# Mutating an antibody against the TrpR-like protein YerC/YecD

Our target is the TrpR-like protein YerC/YecD from Candidatus Beckwithbacteria, possibly a single domain of it, and our binder is an antibody Fv.

Target sequence: MQISKLKLQKDIANKMFNTFFQTIADLNNPKDVKQFFGDFLTPVEQTTLAKRLMIAYLLEEEQSYKYIKSNLKVSSATIASVDKMMSNGSQGFTLALKKIDADQWADKTAKKVSKLINNIVGK

Starting antibody: VH: QVQLQQPGTDLVKPGASVKLSCKASGYDFNAYAYHWVKQRPGQGLEWIGNIFPRTGKINQNEKFKNKATLTVDKSSSTAYMHLSSLTSEDSAVYYCAINKYDHDYWGQGTTLTVSS VL: DIVMTQSQKFMSTSVGDRVSVTCKASQNVYSAVAWYQQKPGQSPKALIYSATNRLSGVPDRFTGSGSGTDFTLTISDVQSEDLTEYFCEQKFDHPRTFGGGTKLEIK

Computed backbone of the complex, before any changes:
Amino acid sequence: MQISKLKLQKDIANKMFNTFFQTIADLNNPKDVKQFFGDFLTPVEQTTLAKRLMIAYLLEEEQSYKYIKSNLKVSSATIASVDKMMSNGSQGFTLALKKIDADQWADKTAKKVSKLINNIVGK
Amino acid sequence: QVQLQQPGTDLVKPGASVKLSCKASGYDFNAYAYHWVKQRPGQGLEWIGNIFPRTGKINQNEKFKNKATLTVDKSSSTAYMHLSSLTSEDSAVYYCAINKYDHDYWGQGTTLTVSS
Amino acid sequence: DIVMTQSQKFMSTSVGDRVSVTCKASQNVYSAVAWYQQKPGQSPKALIYSATNRLSGVPDRFTGSGSGTDFTLTISDVQSEDLTEYFCEQKFDHPRTFGGGTKLEIK
């Protein structure tokens, strides 16, 4: 009986992707993730992925492209690319973005604005 | 399925305040930002602002910063717009809407009449 | 604020025709433009997002095109139900702003 080359490739591919996803899932704290991705990814790749996540977060809040461009120093083409990713499939984005601490991102921006307002008013 | 329910009309006196409601049903209330749009007879559409229930983030047109206040009540799945110090210029149809990619849902609009 | 200009308030057309509604932005808004249809006494309905992407359930005869400052909504094979009003909207900067509208009327 001849084993299909396609079948063997599929079994290997499935194992490869499952191993990758499981390895990432087992890095269940920021310190270990930073150590692995710091070695595994180039600095450019790390920046690209981090910015892509932030673009998605701000797009979910329906921030303007102008706001996103100026705050993340990204092109409109990059924003549009992430926007298209989100339009084609939202379940993975919703799952991940729900876990982002709103205080970590929106609250830091709001705290900067609130601090400026308090300095003016609270004299 | 997905619905945004707004009261059809409201009649108020100049100087009063009103709280317009937008009851959402048929989906996760926290999934989308809620937009408010003003339309006066014979005039175009004006974007007032939006609120994203999951984070509480508000984006608002500066023209309305002293007129409109946007809030949500997650427990009742309702978005609100509070309009203060009403004048005849506030007489309009006010829509609430979700508009993101393939998700386009509008309330039927509340016709607000400010009559002296 | 970014001004969205629909230079023709009224356009005459016939059922079966091809018609194009134009919209011009006062500055580069890239592709962050949507198109809406509004029938009398009804709320707006989105047709196109991101300048060219048709929403699900919108007939294939509606096509969005353009980028930068010049945008077009084209209706091929106009149907009687299409004889209503169309607005563009930019989503590039806050506040979001709408065009003044274009009404399609029977010739």
């Amino acid at each position: 009986m001849q084993i299909s080359k396609l079948k063997l490739q599929k079994d290997i591919a499935n194992k490869m992707f499952n191993t990758f996803f499981q390895t990432i899932a087992d890095l269940n704290n920021p310190k270990d993730v930073k150590q692995f991705f710091g070695d595994f990814l180039t600095p450019v790749e790390q920046t690209t992925l981090a910015k892509r996540l932030m673009i998605a977060y701000l797009l979910e809040e329906e921030q303007s492209y102008k706001y996103i461009k100026s705050n993340l120093k990204v092109s409109s083409a990059t924003i549009a690319s992430v926007d298209k990713m989100m339009s084609n499939g939202s379940q993975g984005f919703t799952l991940a973005l729900k876990k982002i601490d709103a205080d970590q991102w929106a609250d830091k921006t709001a705290k900067k604005v609130s601090k400026l307002i308090n300095n003016i008013v609270g004299k | 399925q997905v619905q945004l329910q707004q009261p059809g009309t409201d009649l108020v006196k100049p100087g009063a305040s009103v709280k317009l409601s937008c009851k959402a049903s048929g989906y996760d209330f926290n999934a989308y930002a809620y937009h408010w749009v003003k339309q006066r007879p014979g005039q175009g559409l004006e974007w007032i602002g939006n609120i994203f229930p999951r984070t509480g983030k508000i984006n608002q047109n500066e023209k309305f910063k002293n007129k409109a206040t946007l809030t949500v009540d997650k427990s009742s799945s309702t978005a609100y717009m509070h309009l203060s110090s009403l004048t005849s210029e506030d007489s309009a149809v006010y829509y609430c809407a979700i508009n993101k990619y393939d998700h386009d849902y509008w309330g039927q609009g509340t016709t607000l009449t400010v009559s002296s | 604020d970014i001004v969205m200009t629909q230079s023709q308030k009224f356009m005459s057309t016939s059922v079966g025709d091809r018609v194009s509604v134009t919209c011009k932005a006062s500055q580069n808004v890239y592709s962050a433009v949507a198109w809406y249809q509004q029938k009398p006494g009804q709320s707006p309905k989105a047709l196109i997002y991101s300048a060219t992407n048709r929403l699900s359930g919108v007939p294939d005869r509606f096509t969005g095109s353009g980028s930068g400052t010049d945008f077009t909504l084209t209706i091929s094979d106009v149907q009687s139900e299409d004889l209503t009003e169309y607005f563009c909207e930019q989503k590039f900067d806050h506040p979001r702003t709408f065009g003044g509208g274009t009404k399609l009327e029977i010739k």

The site centres on target residues L59 to K66, where a short loop joins two helices and an acidic run, E60, E61 and E62, gives way to Y65 and K66. Helical residues including K69, S76, D83, S87 and K98 surround it.

Every structure and binding effect here is computed, and nothing is measured. Numbering is sequential along each chain. I label antibody residues heavy or light, so unlabelled residues are the target's. We compare each mutant with the best design so far, the template, beginning with the starting antibody.

## 1. Heavy F52V + light Y30R

We begin with heavy F52V + light Y30R, which is predicted to hurt binding. The heavy F52 ring in CDR-H2 lies against E60 and E61, whereas valine reaches only E61. Light R30 keeps the S76 contact and adds A77. Although other contacts form, heavy H35 loses its hydrogen bond to E62, and heavy K100 its bond to the L59 backbone. The smaller side chain may unsettle the fit around the glutamates.

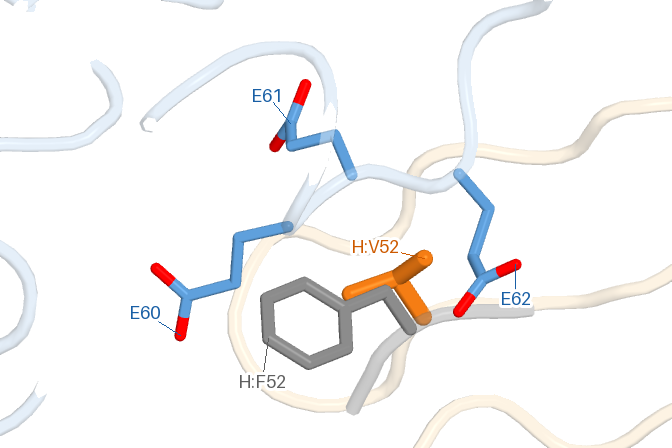
Heavy F52V beside E60, E61 and E62, with the old side chain gray, the new one orange and target residues blue. In every panel, a dashed line is a polar contact in that particular model; the description keeps to bonds found in a majority of the models.

## 2. Heavy N59D + light D93Q

With heavy N59D + light D93Q, binding is expected to decrease relative to the template. Light D93 in CDR-L3 forms a salt bridge with K66; neutral glutamine still touches that lysine but cannot pair with its charge. Heavy position 59, only marginally in contact, now carries a negative charge near the target's glutamates. Either could be costly.

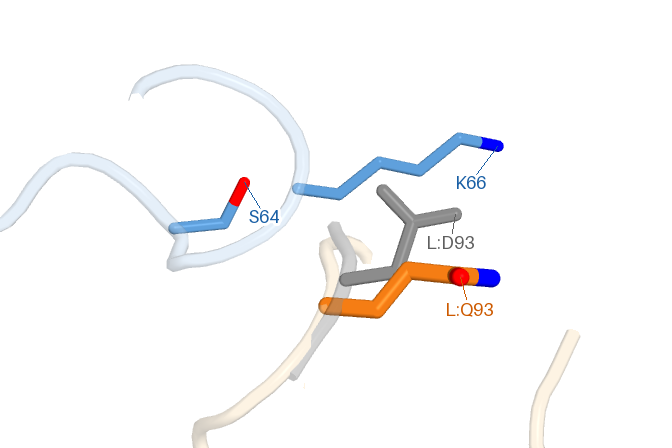
Light D93Q with target S64 and K66.

## 3. Heavy A33G + light F92Y

The sequence containing heavy A33G + light F92Y binds more loosely in the model. Glycine removes the methyl group that rests on E62, and the salt bridge between heavy R54 and E60 also disappears. Light Y92 keeps the phenylalanine's packing and backbone hydrogen bond with Y65, so I suspect the glycine.

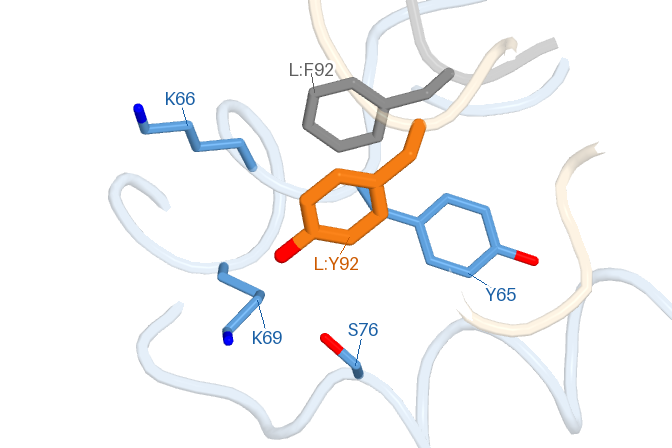
Light F92Y with target Y65, K66, K69 and S76.

## 4. Heavy N50R + heavy Y101H

Heavy N50R + Y101H, compared with the template, produces far looser predicted binding. Originally, heavy N50 just grazes E62, while heavy Y101 in CDR-H3 hydrogen-bonds to D83 and lies against M86 and S87. The mutant cannot be placed reliably, so we have no new contacts to read. Arginine might crowd the already well-surrounded E62, but that is conjecture.

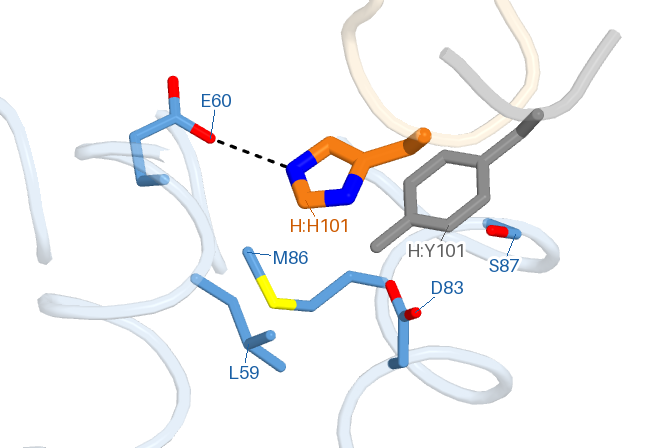
Heavy Y101H with target L59, E60, D83, M86 and S87.

## 5. Heavy A33K + light Y30M

Next comes heavy A33K + light Y30M, which is computed to hurt binding badly. The original residues touch E62 and S76 respectively, and again no dependable arrangement emerges for the mutant. Lysine beside glutamate sounds attractive, but a space that suits alanine may not hold a long, charged chain.

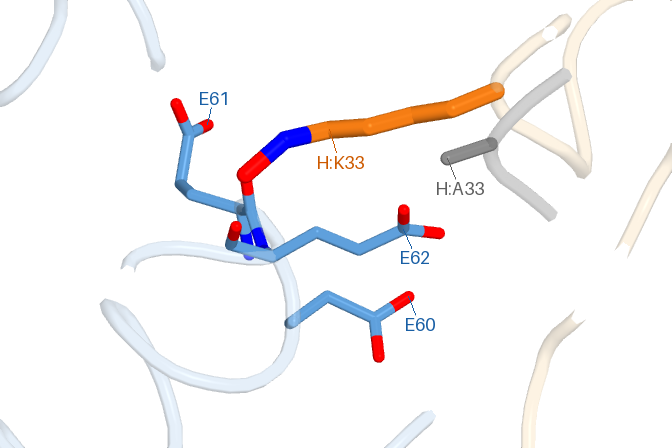
Heavy A33K with target E60, E61 and E62.

## 6. Heavy A33V + heavy K100R

Once we introduce heavy A33V + K100R, binding is expected to increase. Valine in CDR-H1 reaches E61 as well as E62, plausibly filling space along their nonpolar stems. Arginine preserves the lysine's positive charge, its E62 contact and its hydrogen bond to the L59 backbone, while heavy Y101 gains a bond to the D83 backbone. We cannot divide the credit, and both mutations enter the template.

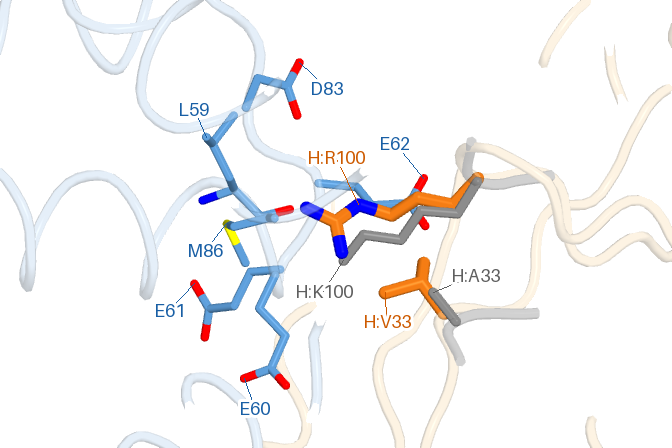
Heavy K100R and A33V with target L59, E60, E61, E62, D83 and M86.

## 7. Heavy Y101N + light H94N

The mutant carrying heavy Y101N + light H94N binds with about the same predicted tightness. Asparagine gives up the tyrosine's packing but hydrogen-bonds to D83 and S87, and heavy R100 gains a salt bridge with D83. Light N94 largely withdraws from Q63 and S64. Polar gains may offset the lost packing, and we keep the template.

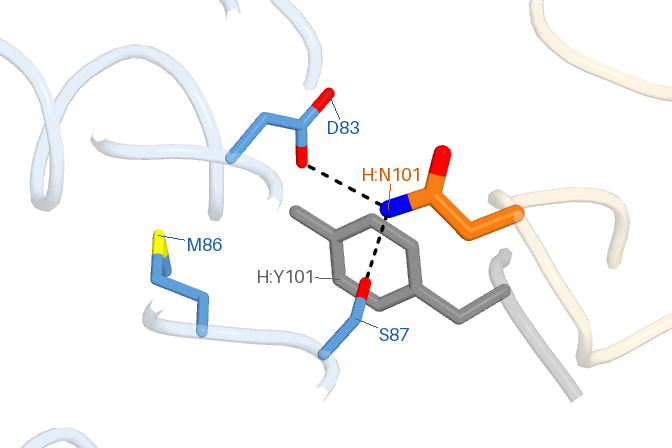
Heavy Y101N with target D83, M86 and S87.

## 8. Heavy T55I + heavy Y101T

Heavy T55I + Y101T gives looser computed binding than the template. Isoleucine touches E61 but lacks the hydroxyl that lets heavy T55 hydrogen-bond to it. Heavy T101 merely rests on D83, and heavy R100 loses its bond to L59. Contact without hydrogen bonding seems a poor trade beside these carboxylates.

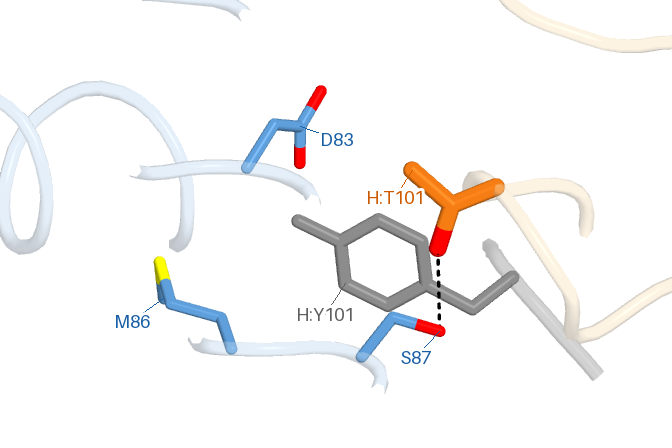
Heavy Y101T with target D83, M86 and S87.

## 9. Heavy R54H + light D93W

We now evaluate heavy R54H + light D93W, which is predicted to hurt binding severely. In the template, heavy R54 pairs with E60 and lies against K98, while light D93 pairs with K66. The mutant has no trustworthy placement. Histidine is shorter and mostly neutral, and tryptophan is bulky and uncharged, so lost charge pairing is a likely cause.

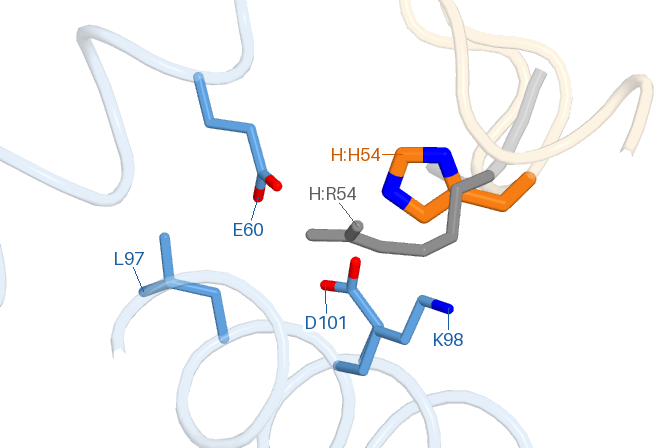
Heavy R54H laid onto the template's pose, with target E60, L97, K98 and D101.

## 10. Light A32V + light F92Y

With light A32V + F92Y, we expect binding to rise above the template's. Light A32 in CDR-L1 makes no lasting contact, but valine reaches the Y65 ring. Light Y92 retains the packing and backbone hydrogen bonds that phenylalanine now makes with Y65 and K66. The new hydrophobic contact is the likelier explanation, though untested alone. Both mutations join the template.

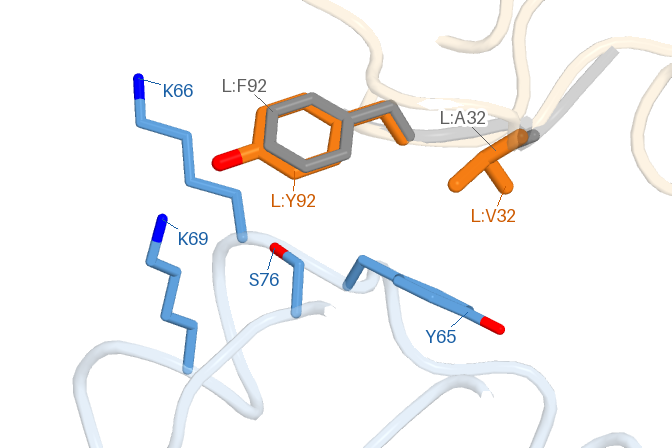
Light F92Y and A32V with target Y65, K66, K69 and S76.

## 11. Heavy Y101K + light Y30S

The sequence with heavy Y101K + light Y30S is modelled to bind about as tightly as the template, which stays. Lysine leaves M86 but forms a salt bridge with D83 and a hydrogen bond to S87. Serine scarcely reaches S76 and loses light Y30's bond to K69, which light Y92 takes over. Heavy R100 also loses its L59 bond, so gains and losses may cancel.

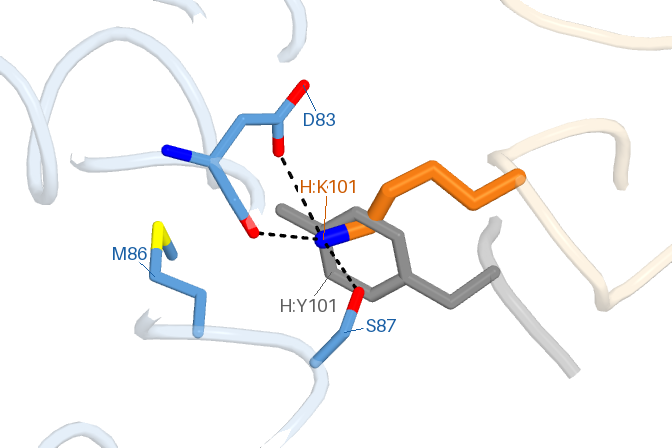
Heavy Y101K with target D83, M86 and S87.

## 12. Heavy V33M + light Y30V

Heavy V33M + light Y30V produces looser predicted binding. Methionine touches E61 and E62 just as valine does, so its contacts explain little. Light V30 keeps S76 but cannot hydrogen-bond to K69, and this time light Y92 does not step in. Heavy N59 also loses a bond to Q63, and new bonds to E62 apparently fail to compensate.

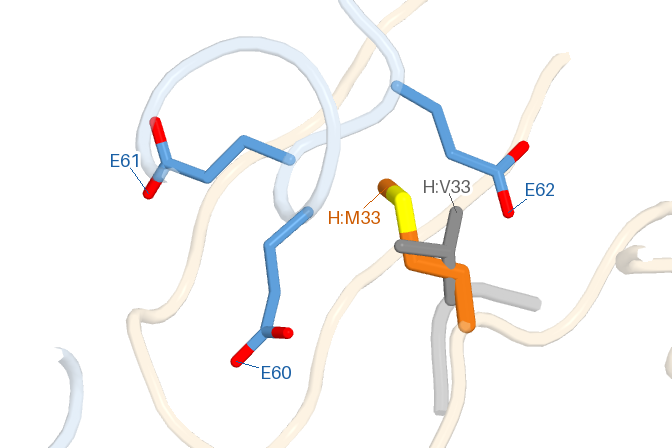
Heavy V33M with target E60, E61 and E62.

## 13. Heavy Y101N + light H94Q

Here we evaluate heavy Y101N + light H94Q, which neither clearly helps nor hurts predicted binding. Asparagine again trades packing for hydrogen bonds to D83 and S87. Glutamine keeps the S64 contact and exchanges Q63 for a bond to the E62 backbone. Both positions appear to tolerate these polar substitutes, and the template stands.

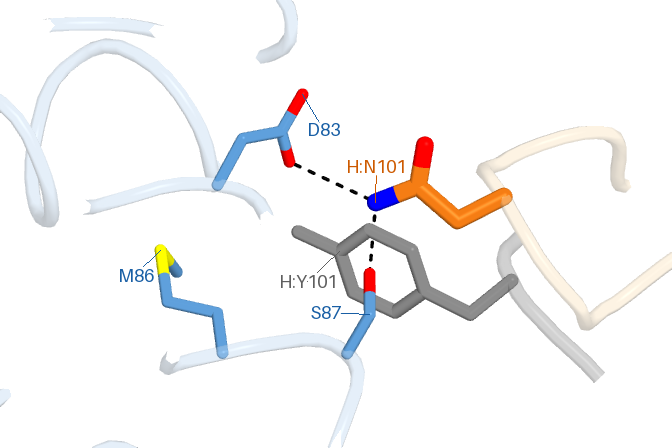
Heavy Y101N beside target D83, M86 and S87.

## 14. Light Y49F + light Y92L

Given light Y49F + Y92L, binding is expected to decrease. Light F49, in the framework, sits more closely against S87. Leucine holds on to Y65 but loses K66. Light D93 swaps its K66 salt bridge for bonds to the target backbone, and light Y30 loses K69. An aromatic ring at light 92 may help organise this whole patch.

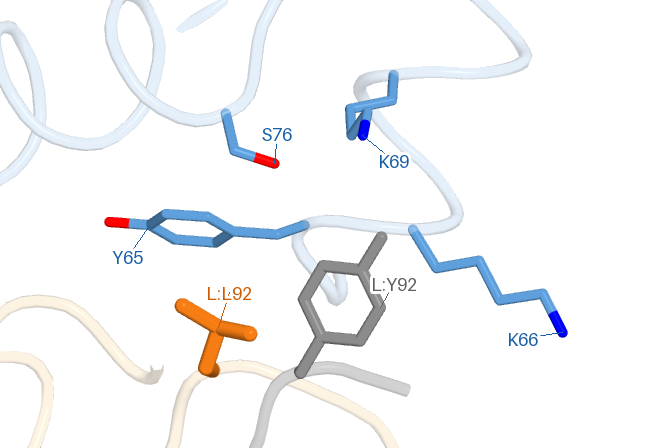
Light Y92L with target Y65, K66, K69 and S76.

## What this target wants

The best design is mutant 10, carrying heavy A33V + K100R and light A32V + F92Y. It is predicted to bind far better than the starting antibody, with a confidently modelled interface.

Final antibody: VH: QVQLQQPGTDLVKPGASVKLSCKASGYDFNAYVYHWVKQRPGQGLEWIGNIFPRTGKINQNEKFKNKATLTVDKSSSTAYMHLSSLTSEDSAVYYCAINRYDHDYWGQGTTLTVSS VL: DIVMTQSQKFMSTSVGDRVSVTCKASQNVYSVVAWYQQKPGQSPKALIYSATNRLSGVPDRFTGSGSGTDFTLTISDVQSEDLTEYFCEQKYDHPRTFGGGTKLEIK

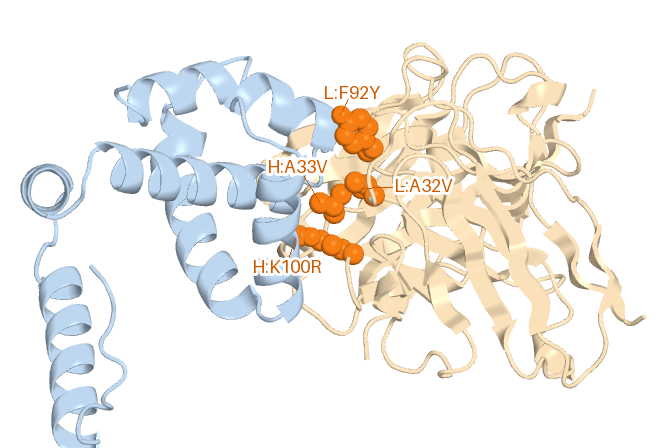
The final complex, with the target pale blue, the antibody pale orange and the side chains that differ from the start as orange spheres.

Since mutations always come in pairs, single-position preferences remain inferences. Around the glutamates, the predictions favor positive charges and hydrogen-bond donors: heavy R54 for E60 and D101, heavy T55 for E61, heavy H35 and light R96 for E62, and heavy R100 for the L59 backbone. They also favor snug packing there, from a ring at heavy 52 and a compact valine at heavy 33.

Around Y65 and K66, they favor valine at light 32, an aromatic at light 92 and a negative charge at light 93, with a tyrosine bonding to K69. Heavy 101 is more forgiving: tyrosine, asparagine and lysine all appear workable, and each hydrogen-bonds to D83.

The predictions argue against glycine or long side chains at heavy 33, arginine at heavy 50, smaller aliphatic replacements for the rings at heavy 52 and light 92, and giving up the salt bridges to E60 and K66.